Scientist: The target is the tRNA methyltransferase TrmO from an Aerophobetes bacterium, possibly just one domain of it: MIHQFKPIGVVHCKLKKLEDVPFHWKVSEVEGKIEIFKEFKDGLKGIERFSHIAVIFIFHKSKGYQLVQTARDGNVRGVFATGSPLRPNPIGLSILKLLKVKDNILYVRWLDMVDGTPVLDIKPFHFSEIEKKFC

The starting binder is a nanobody, numbered sequentially along its chain: QVQLAESGGGLVQPGGSLRLSCSASGGTFSKYTMGWYRQAPGKQRELVASINHKPGGKTNYADSVKGRFTISRDNVEKRVYLEMNNLKPEDTAVYYCNALGNRAGYWGQGTQVTVSS

Co-folded model of the target and the binder:
């Protein structure tokens, strides 16, 4: 059985080419916007209280997958032990800093995806609550 | 966006040699890990050889091809090569070129290699 998903929004940022994208949000200082399509705008109610969000997006320029591949460090790994875009469902997950919300626009930092990247979903992310559980 | 095209496949006798070539267009070739994968009938596609984008070009080879196959890349001409020596019937497969970046991976259409008497 196949489940279909539609984007709820799109990324706007200065990174126009895939080769210019930071390899991970942890090393990114890129700022930009996530536009939430107006039909979904009401889903943003209350999101401004969070300092960070998990953004689930599509590696929309990637095609196909490989279960065993060479990782960024040059070692051979299974795809689920990597963040590689060559995965069965080309879904990415990044943690972004939420700077402000205005209407249907989220202003964010730590972007690690190219301009025009489709966004599938957004969830709040709590660094401090994860640490409290394990400390 | 990167587009990949393989060439150099064909029919060869056991013990023979072939050189596969993969040309890339679009994107910045020097930022991609390049690889050759192969798929024999009824089998899953498998890594044959890879070469990363860093200086010195770290390589990996499947155990079944070590010492017989050599991967190399030319960042100026945007090409990756697979030298295949001492070919065996079990090397018969469609060989695919792959380019893997941080946010996208790309495949060629494949080139058939057949090793038969």
């Amino acid at each position: 059985m196949i489940h279909q998903f539609k984007p709820i929004g799109v990324v706007h940022c200065k990174l126009k080419k895939l080769e210019d994208v930071p390899f991970h949000w942890k090393v990114s200082e890129v700022e930009g916007k996530i536009e939430i399509f107006k039909e979904f705008k009401d889903g943003l109610k209350g999101i401004e209280r969070f300092s960070h969000i998990a953004v689930i997006f599509i590696f929309h320029k990637s095609k196909g997958y490989q279960l065993v591949q060479t990782a960024r460090d040059g070692n051979v790994r299974g795809v689920f032990a990597t963040g590689s875009p060559l995965r069965p469902n080309p879904i990415g997950l990044s943690i972004l800093k939420l700077l402000k919300v205005k209407d249907n626009i989220l202003y964010v930092r730590w972007l690690d995806m190219v301009d025009g990247t489709p966004v599938l979903d957004i969830k709040p992310f709590h660094f401090s609550e994860i640490e409290k559980k394990f400390c | 966006q990167v587009q990949l095209a393989e060439s150099g496949g064909g029919l060869v006798q056991p013990g023979g040699s072939l050189r596969l070539s993969c040309s890339a267009s679009g994107g910045t070739f020097s930022k991609y890990t390049m690889g050759w994968y192969r798929q024999a009938p009824g089998k899953q596609r498998e890594l044959v050889a890879s070469i990363n984008h860093k200086p010195g070009g770290k390589t990996n080879y499947a155990d079944s091809v070590k010492g017989r196959f050599t991967i190399s890349r030319d960042n100026v001409e945007k090409r990756v090569y697979l030298e295949m020596n001492n070919l065996k019937p079990e090397d018969t497969a469609v060989y695919y070129c792959n380019a893997l970046g941080n946010r996208a991976g790309y495949w060629g259409q494949g080139t058939q290699v057949t090793v038969s008497s």

How does it sit?

Colleague: All structures and binding outcomes here are computed, not measured. CDR3 lies across target loops, including F23, F59 and P85, and its R103 forms a salt bridge with target D112. CDR1 meets target E19, CDR2 reaches T70, G74 and N75, and the framework rests against Q66 and V76. This design is our reference until a mutant outranks it.

Scientist: What do N to F at position 52 and N to S at position 102 do?

Colleague: They give a large predicted loss, with no reliable pose. Binder N52 only grazed target G74, while N102 touched F23 and hydrogen-bonded to R72. Serine may be too short for that, but the mutations cannot be separated.

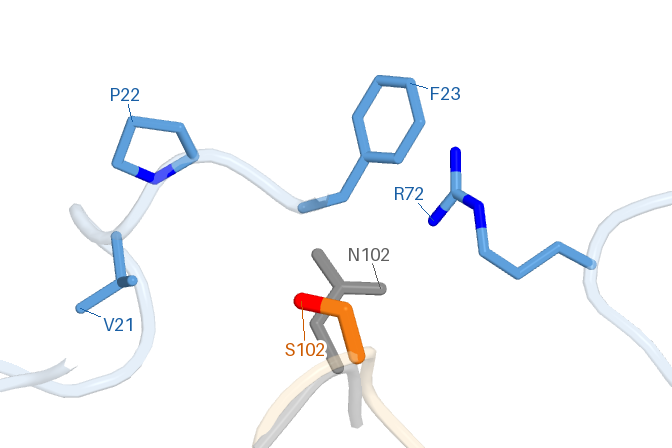
N to S at position 102 near target F23 and R72, with the old side chain gray, the new one orange and target residues blue. Here and below, any dashes link polar atoms that lie close in one sampled model; some don't hold up in repeat predictions, and the text doesn't count them.

Scientist: And N to Y at position 102 with Y to F at position 106?

Colleague: That is predicted to improve binding and becomes the reference. Binder Y102 spreads over target V21 through H24, R72 and D112, hydrogen-bonding to D112 and the H24 backbone. F106 settles against target L18, which tyrosine only brushed. Either could contribute.

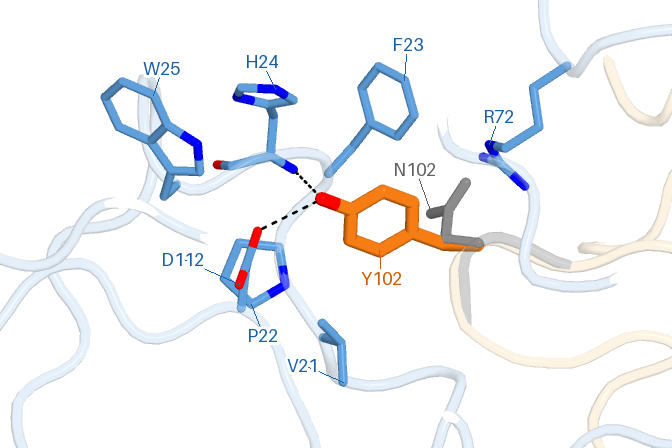
N to Y at position 102, with target V21 through W25, R72 and D112.

Scientist: What about R to F at position 103?

Colleague: This mutant ranks better and takes over as reference. Arginine lay against target F57 and F59, with polar bonds to S94 and D112. Phenylalanine gives up those bonds but keeps the aromatic neighbors and adds L18, V21, M113, V114 and T117. Filling this largely hydrophobic pocket seems worth more than the salt bridge.

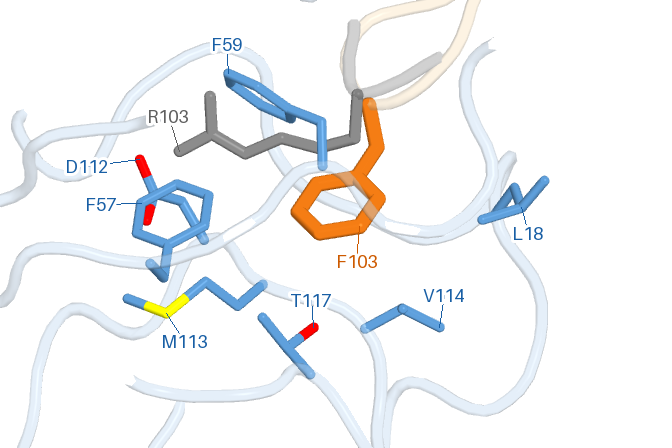
R to F at position 103, with target L18, F57, F59, D112 and V114.

Scientist: G to L at position 101, plus Y to G at position 102?

Colleague: It ranks far worse and has no dependable pose. Glycine removes the binder ring that covered target P22, F23 and R72. Leucine adds bulk where G101 skimmed R72 and P85, and may restrict the loop.

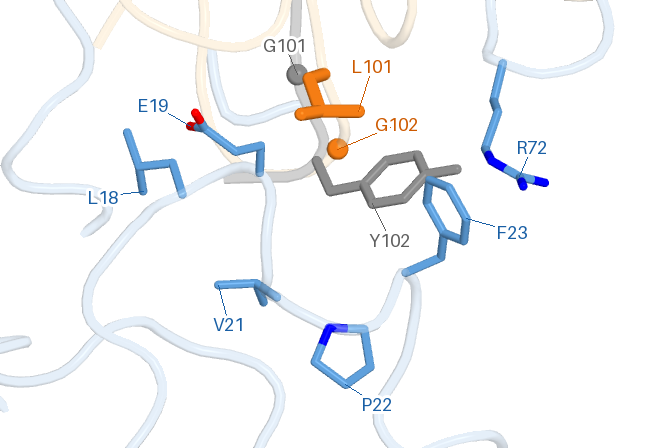
G to L at position 101 and Y to G at position 102, with target P22, F23 and R72.

Scientist: How about Y to N at position 32 and S to N at position 50?

Colleague: Binding is predicted to be much worse, and the placement is uncertain. In the reference, binder Y32 both touches and hydrogen-bonds to target E19, and S50 does likewise with T70. Either pairing could be disrupted.

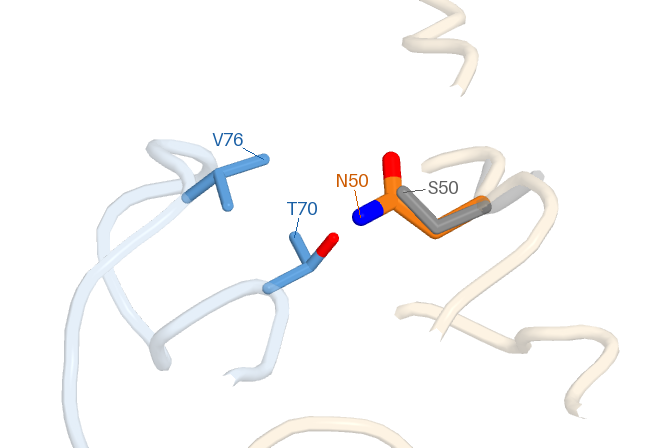
S to N at position 50, laid onto the reference pose, with target T70 and V76.

Scientist: Y to M at position 32, with Y to D at position 102?

Colleague: The predicted loss is large. Binder D102 keeps target F23 and forms a salt bridge with R72, but M32 finds no stable contact. Binder T28, R45 and K58 also lose hydrogen bonds, so the new charge pair apparently cannot offset wider loosening.

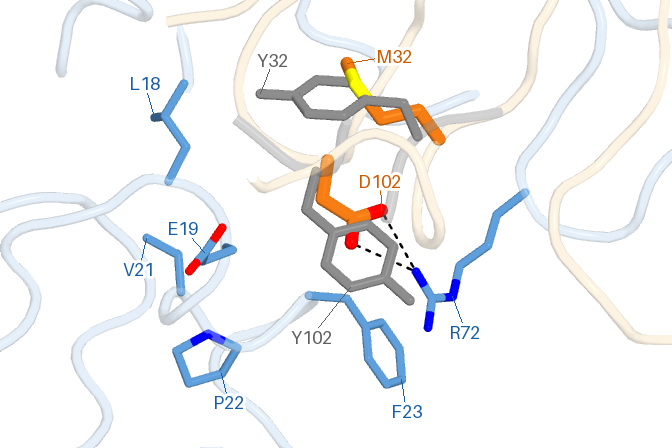
Y to M at position 32 and Y to D at position 102, with target E19, F23 and R72.

Scientist: What happens with F to Y at position 106?

Colleague: Restoring tyrosine is predicted to impair binding greatly. It hardly reaches target L18, and although binder Y102 gains contacts, the hydrogen bonds from T28 and Y32 to target E19 vanish. The hydroxyl may suit this nonpolar spot poorly, which suggests F106 contributed to the earlier gain.

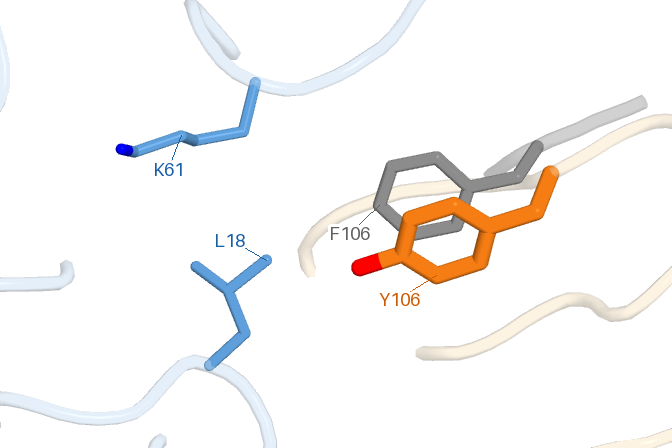
F to Y at position 106, with target L18 and K61.

Scientist: F to W at position 103 together with G to W at position 105?

Colleague: They rank far worse, leaving no credible pose. Tryptophan may overfill the pocket binder F103 occupied, or crowd the stretch where the G105 backbone hydrogen-bonds to target S62 and K63.

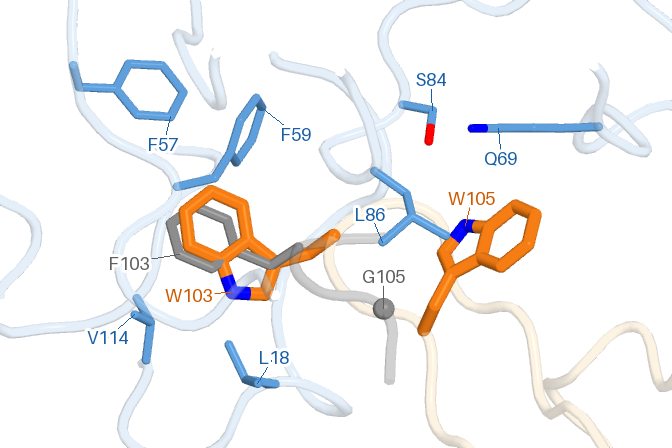
F to W at position 103 and G to W at position 105, with target F57, F59, L86 and V114.

Scientist: And Y to N at position 32 alone?

Colleague: That alone brings a large predicted loss and an unresolved pose. Asparagine can hydrogen-bond, but probably lacks the reach and flat face that tyrosine offers target E19.

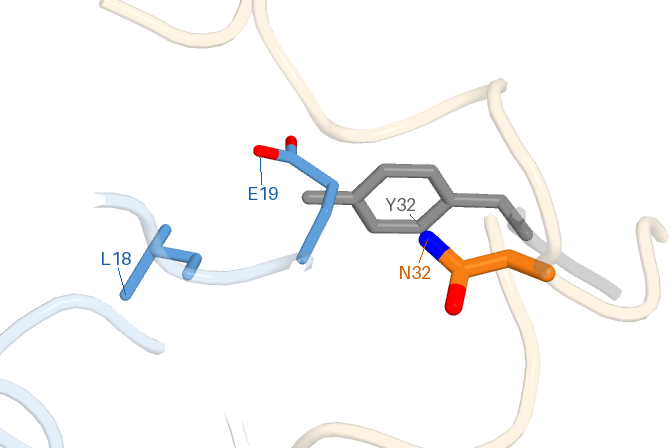
Y to N at position 32, laid onto the reference pose, with target L18 and E19.

Scientist: L to W at position 100?

Colleague: This mutant is predicted to bind far worse, with no trustworthy placement. Binder L100 nestles against target P85 and L86. Tryptophan is also hydrophobic, so shape or size is the likelier problem.

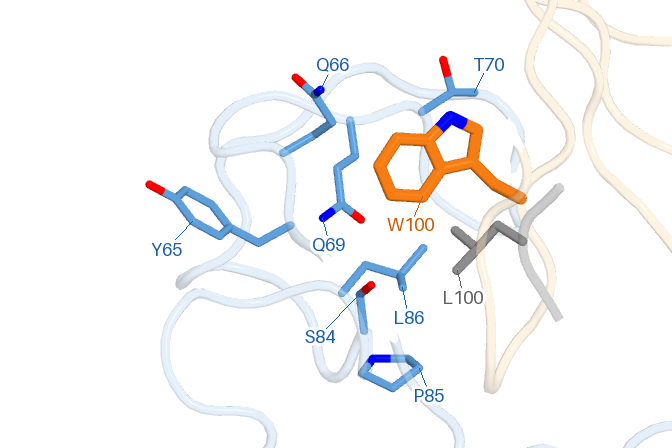
L to W at position 100, with target Q69, P85 and L86.

Scientist: What does G to Y at position 105 do?

Colleague: It ranks far worse, and no clear pose emerges. Glycine lets the binder backbone lie close to target S62 and K63, and a ring probably obstructs that approach.

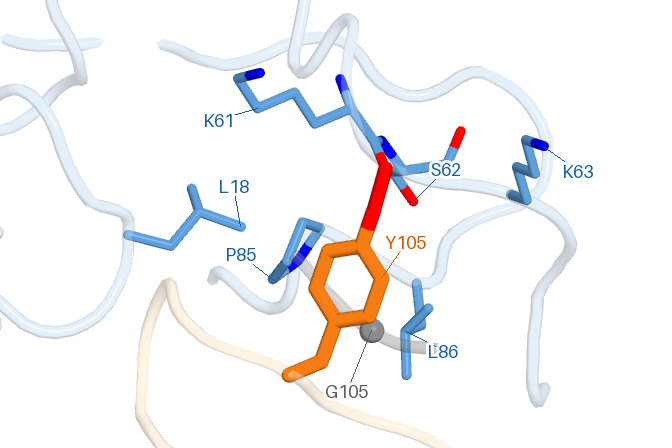
G to Y at position 105, with target K61, S62 and K63.

Scientist: How does Y to A at position 32 fare?

Colleague: The result is a large predicted loss, without a settled pose. A methyl group can replace neither the ring against target E19 nor the hydroxyl bonded to it.

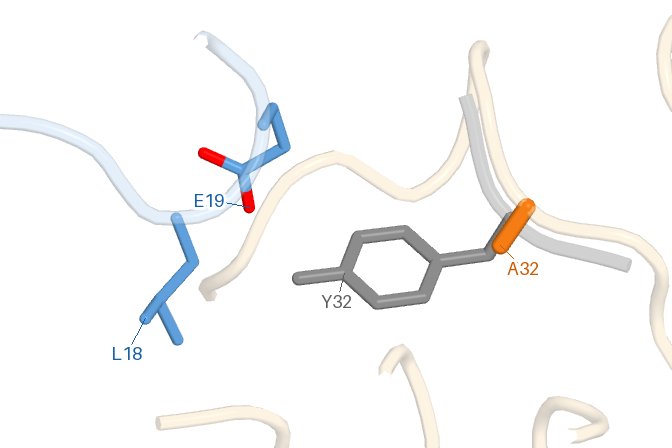
Y to A at position 32, laid onto the reference pose, with target L18 and E19.

Scientist: Y to S at position 32 and L to M at position 100?

Colleague: Together they are predicted to impair binding severely, and the pose is uncertain. Serine's hydroxyl probably falls short of target E19. That could suffice, so methionine's fit against P85 and L86 remains unknown.

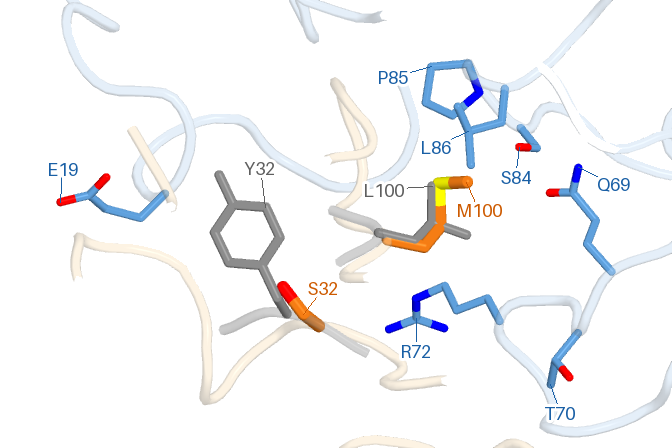
Y to S at position 32 and L to M at position 100, with target E19, P85 and L86.

Scientist: Y to D at position 102, with G to H at position 105?

Colleague: This pair ranks far worse and yields no reliable complex. Aspartate removes the ring against target P22 and F23, while histidine may block the backbone approach to S62 and K63. Aspartate's own effect is unclear, since it has not appeared alone.

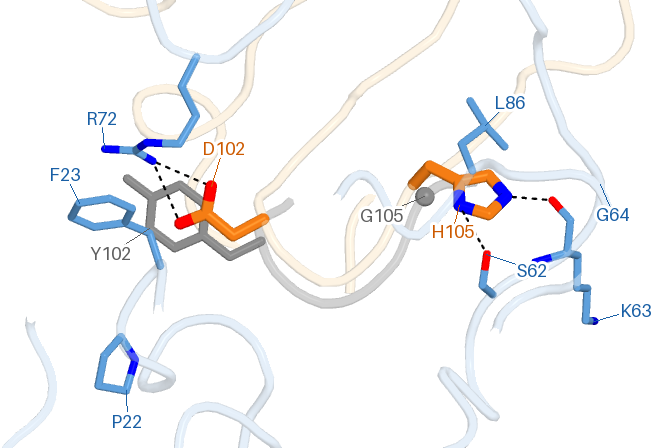
Y to D at position 102 and G to H at position 105, with target F23, S62, K63 and R72.

Scientist: S to Q at position 50 and N to D at position 98?

Colleague: Predicted binding is far worse, with no convincing pose. Glutamine may be too long where binder S50 meets target T70, and aspartate puts a charge near hydrophobic L86, which N98 grazed. Either might be responsible.

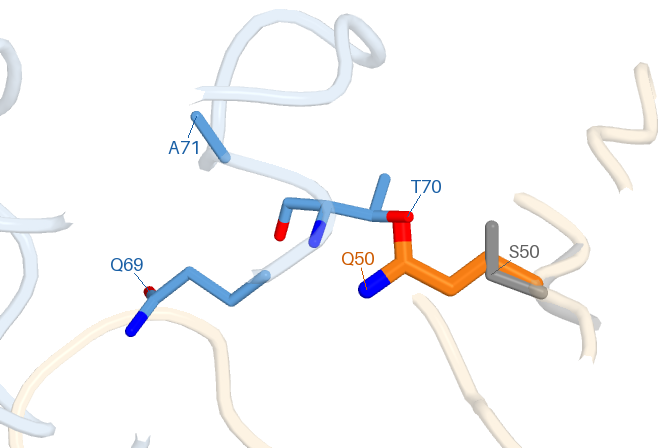
S to Q at position 50, laid onto the reference pose, with target Q69, T70 and A71.

Scientist: T to E at position 28, with Y to N at position 102?

Colleague: That is a predicted gain, and both enter the reference. Binder E28 keeps threonine's contacts with target E19 and adds a salt bridge to K17. The restored N102 still touches target P22 and F23 while hydrogen-bonding to R72 and the V21 backbone, and binder F103 now reaches H60. Neither mutation can take sole credit.

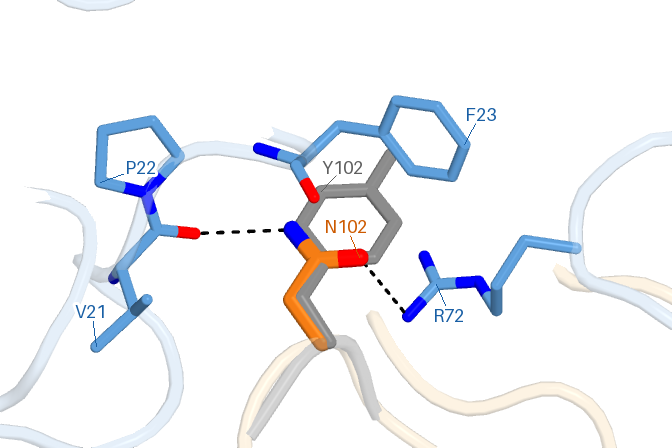
Y to N at position 102, with target V21, P22, F23 and R72.

Scientist: F to L at position 103?

Colleague: It is predicted to bind worse. Leucine retains target L18, V21, F59 and M113 but loses F57, H60, V114 and T117, and binder E28 loses its salt bridge. The smaller side chain seems to underfill the pocket.

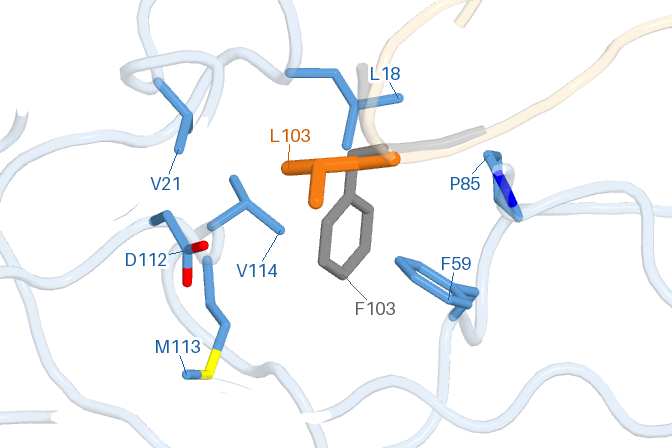
F to L at position 103, with target L18, V21, F59, M113 and V114.

Scientist: N to L at position 98 and F to I at position 106?

Colleague: They rank far worse. Binder L98 gains contact with target L86, but I106 scarcely meets L18. Despite new contacts elsewhere, the E28 salt bridge and hydrogen bonds from binder R45 to target Y65 and Q66 disappear, suggesting a shifted fit.

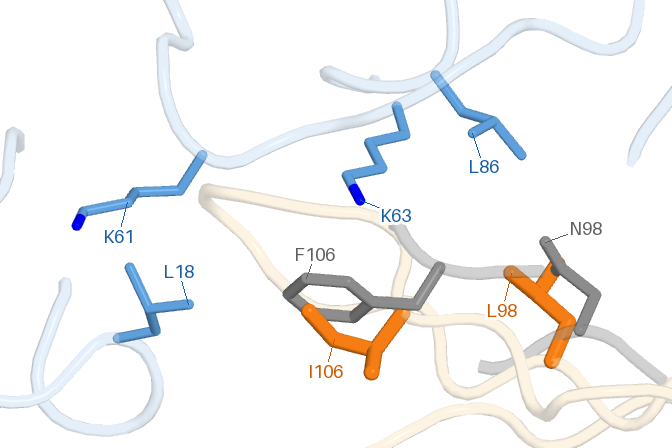
N to L at position 98 and F to I at position 106, with target L18 and L86.

Scientist: Which design is best overall?

Colleague: The one carrying T to E at position 28, R to F at position 103 and Y to F at position 106. It ranks far better than the start, with a confidently predicted interface: QVQLAESGGGLVQPGGSLRLSCSASGGEFSKYTMGWYRQAPGKQRELVASINHKPGGKTNYADSVKGRFTISRDNVEKRVYLEMNNLKPEDTAVYYCNALGNFAGFWGQGTQVTVSS

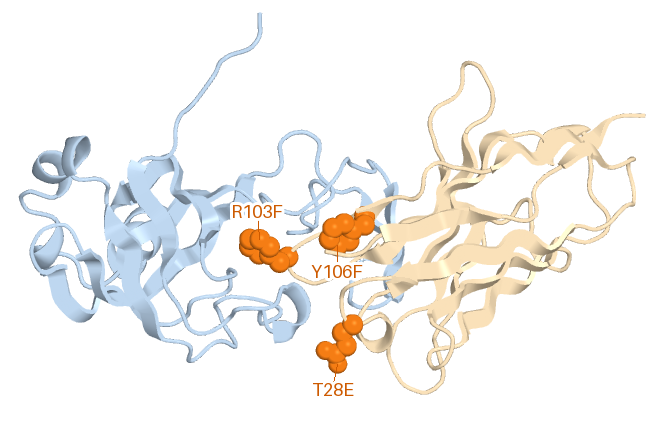
The final complex, with the target pale blue, the binder pale orange and side chains that differ from the start as orange spheres.

Scientist: So what does this target want from a binder?

Colleague: The predictions favor phenylalanine at binder position 103, filling the pocket around target F57, F59 and V114, and at 106, against L18. They favor Y32 on target E19, L100 on P85 and L86, and glycine at 105 for close backbone contact. Glutamate at 28 and asparagine at 102 offer partners to target K17 and R72, though they are supported only as a pair. The best design also keeps S50 on target T70 and the framework contacts with Q66 and V76. The predictions argue against shortening Y32, putting rings at 105, tryptophan at 100, arginine or leucine at 103, and tyrosine at 106.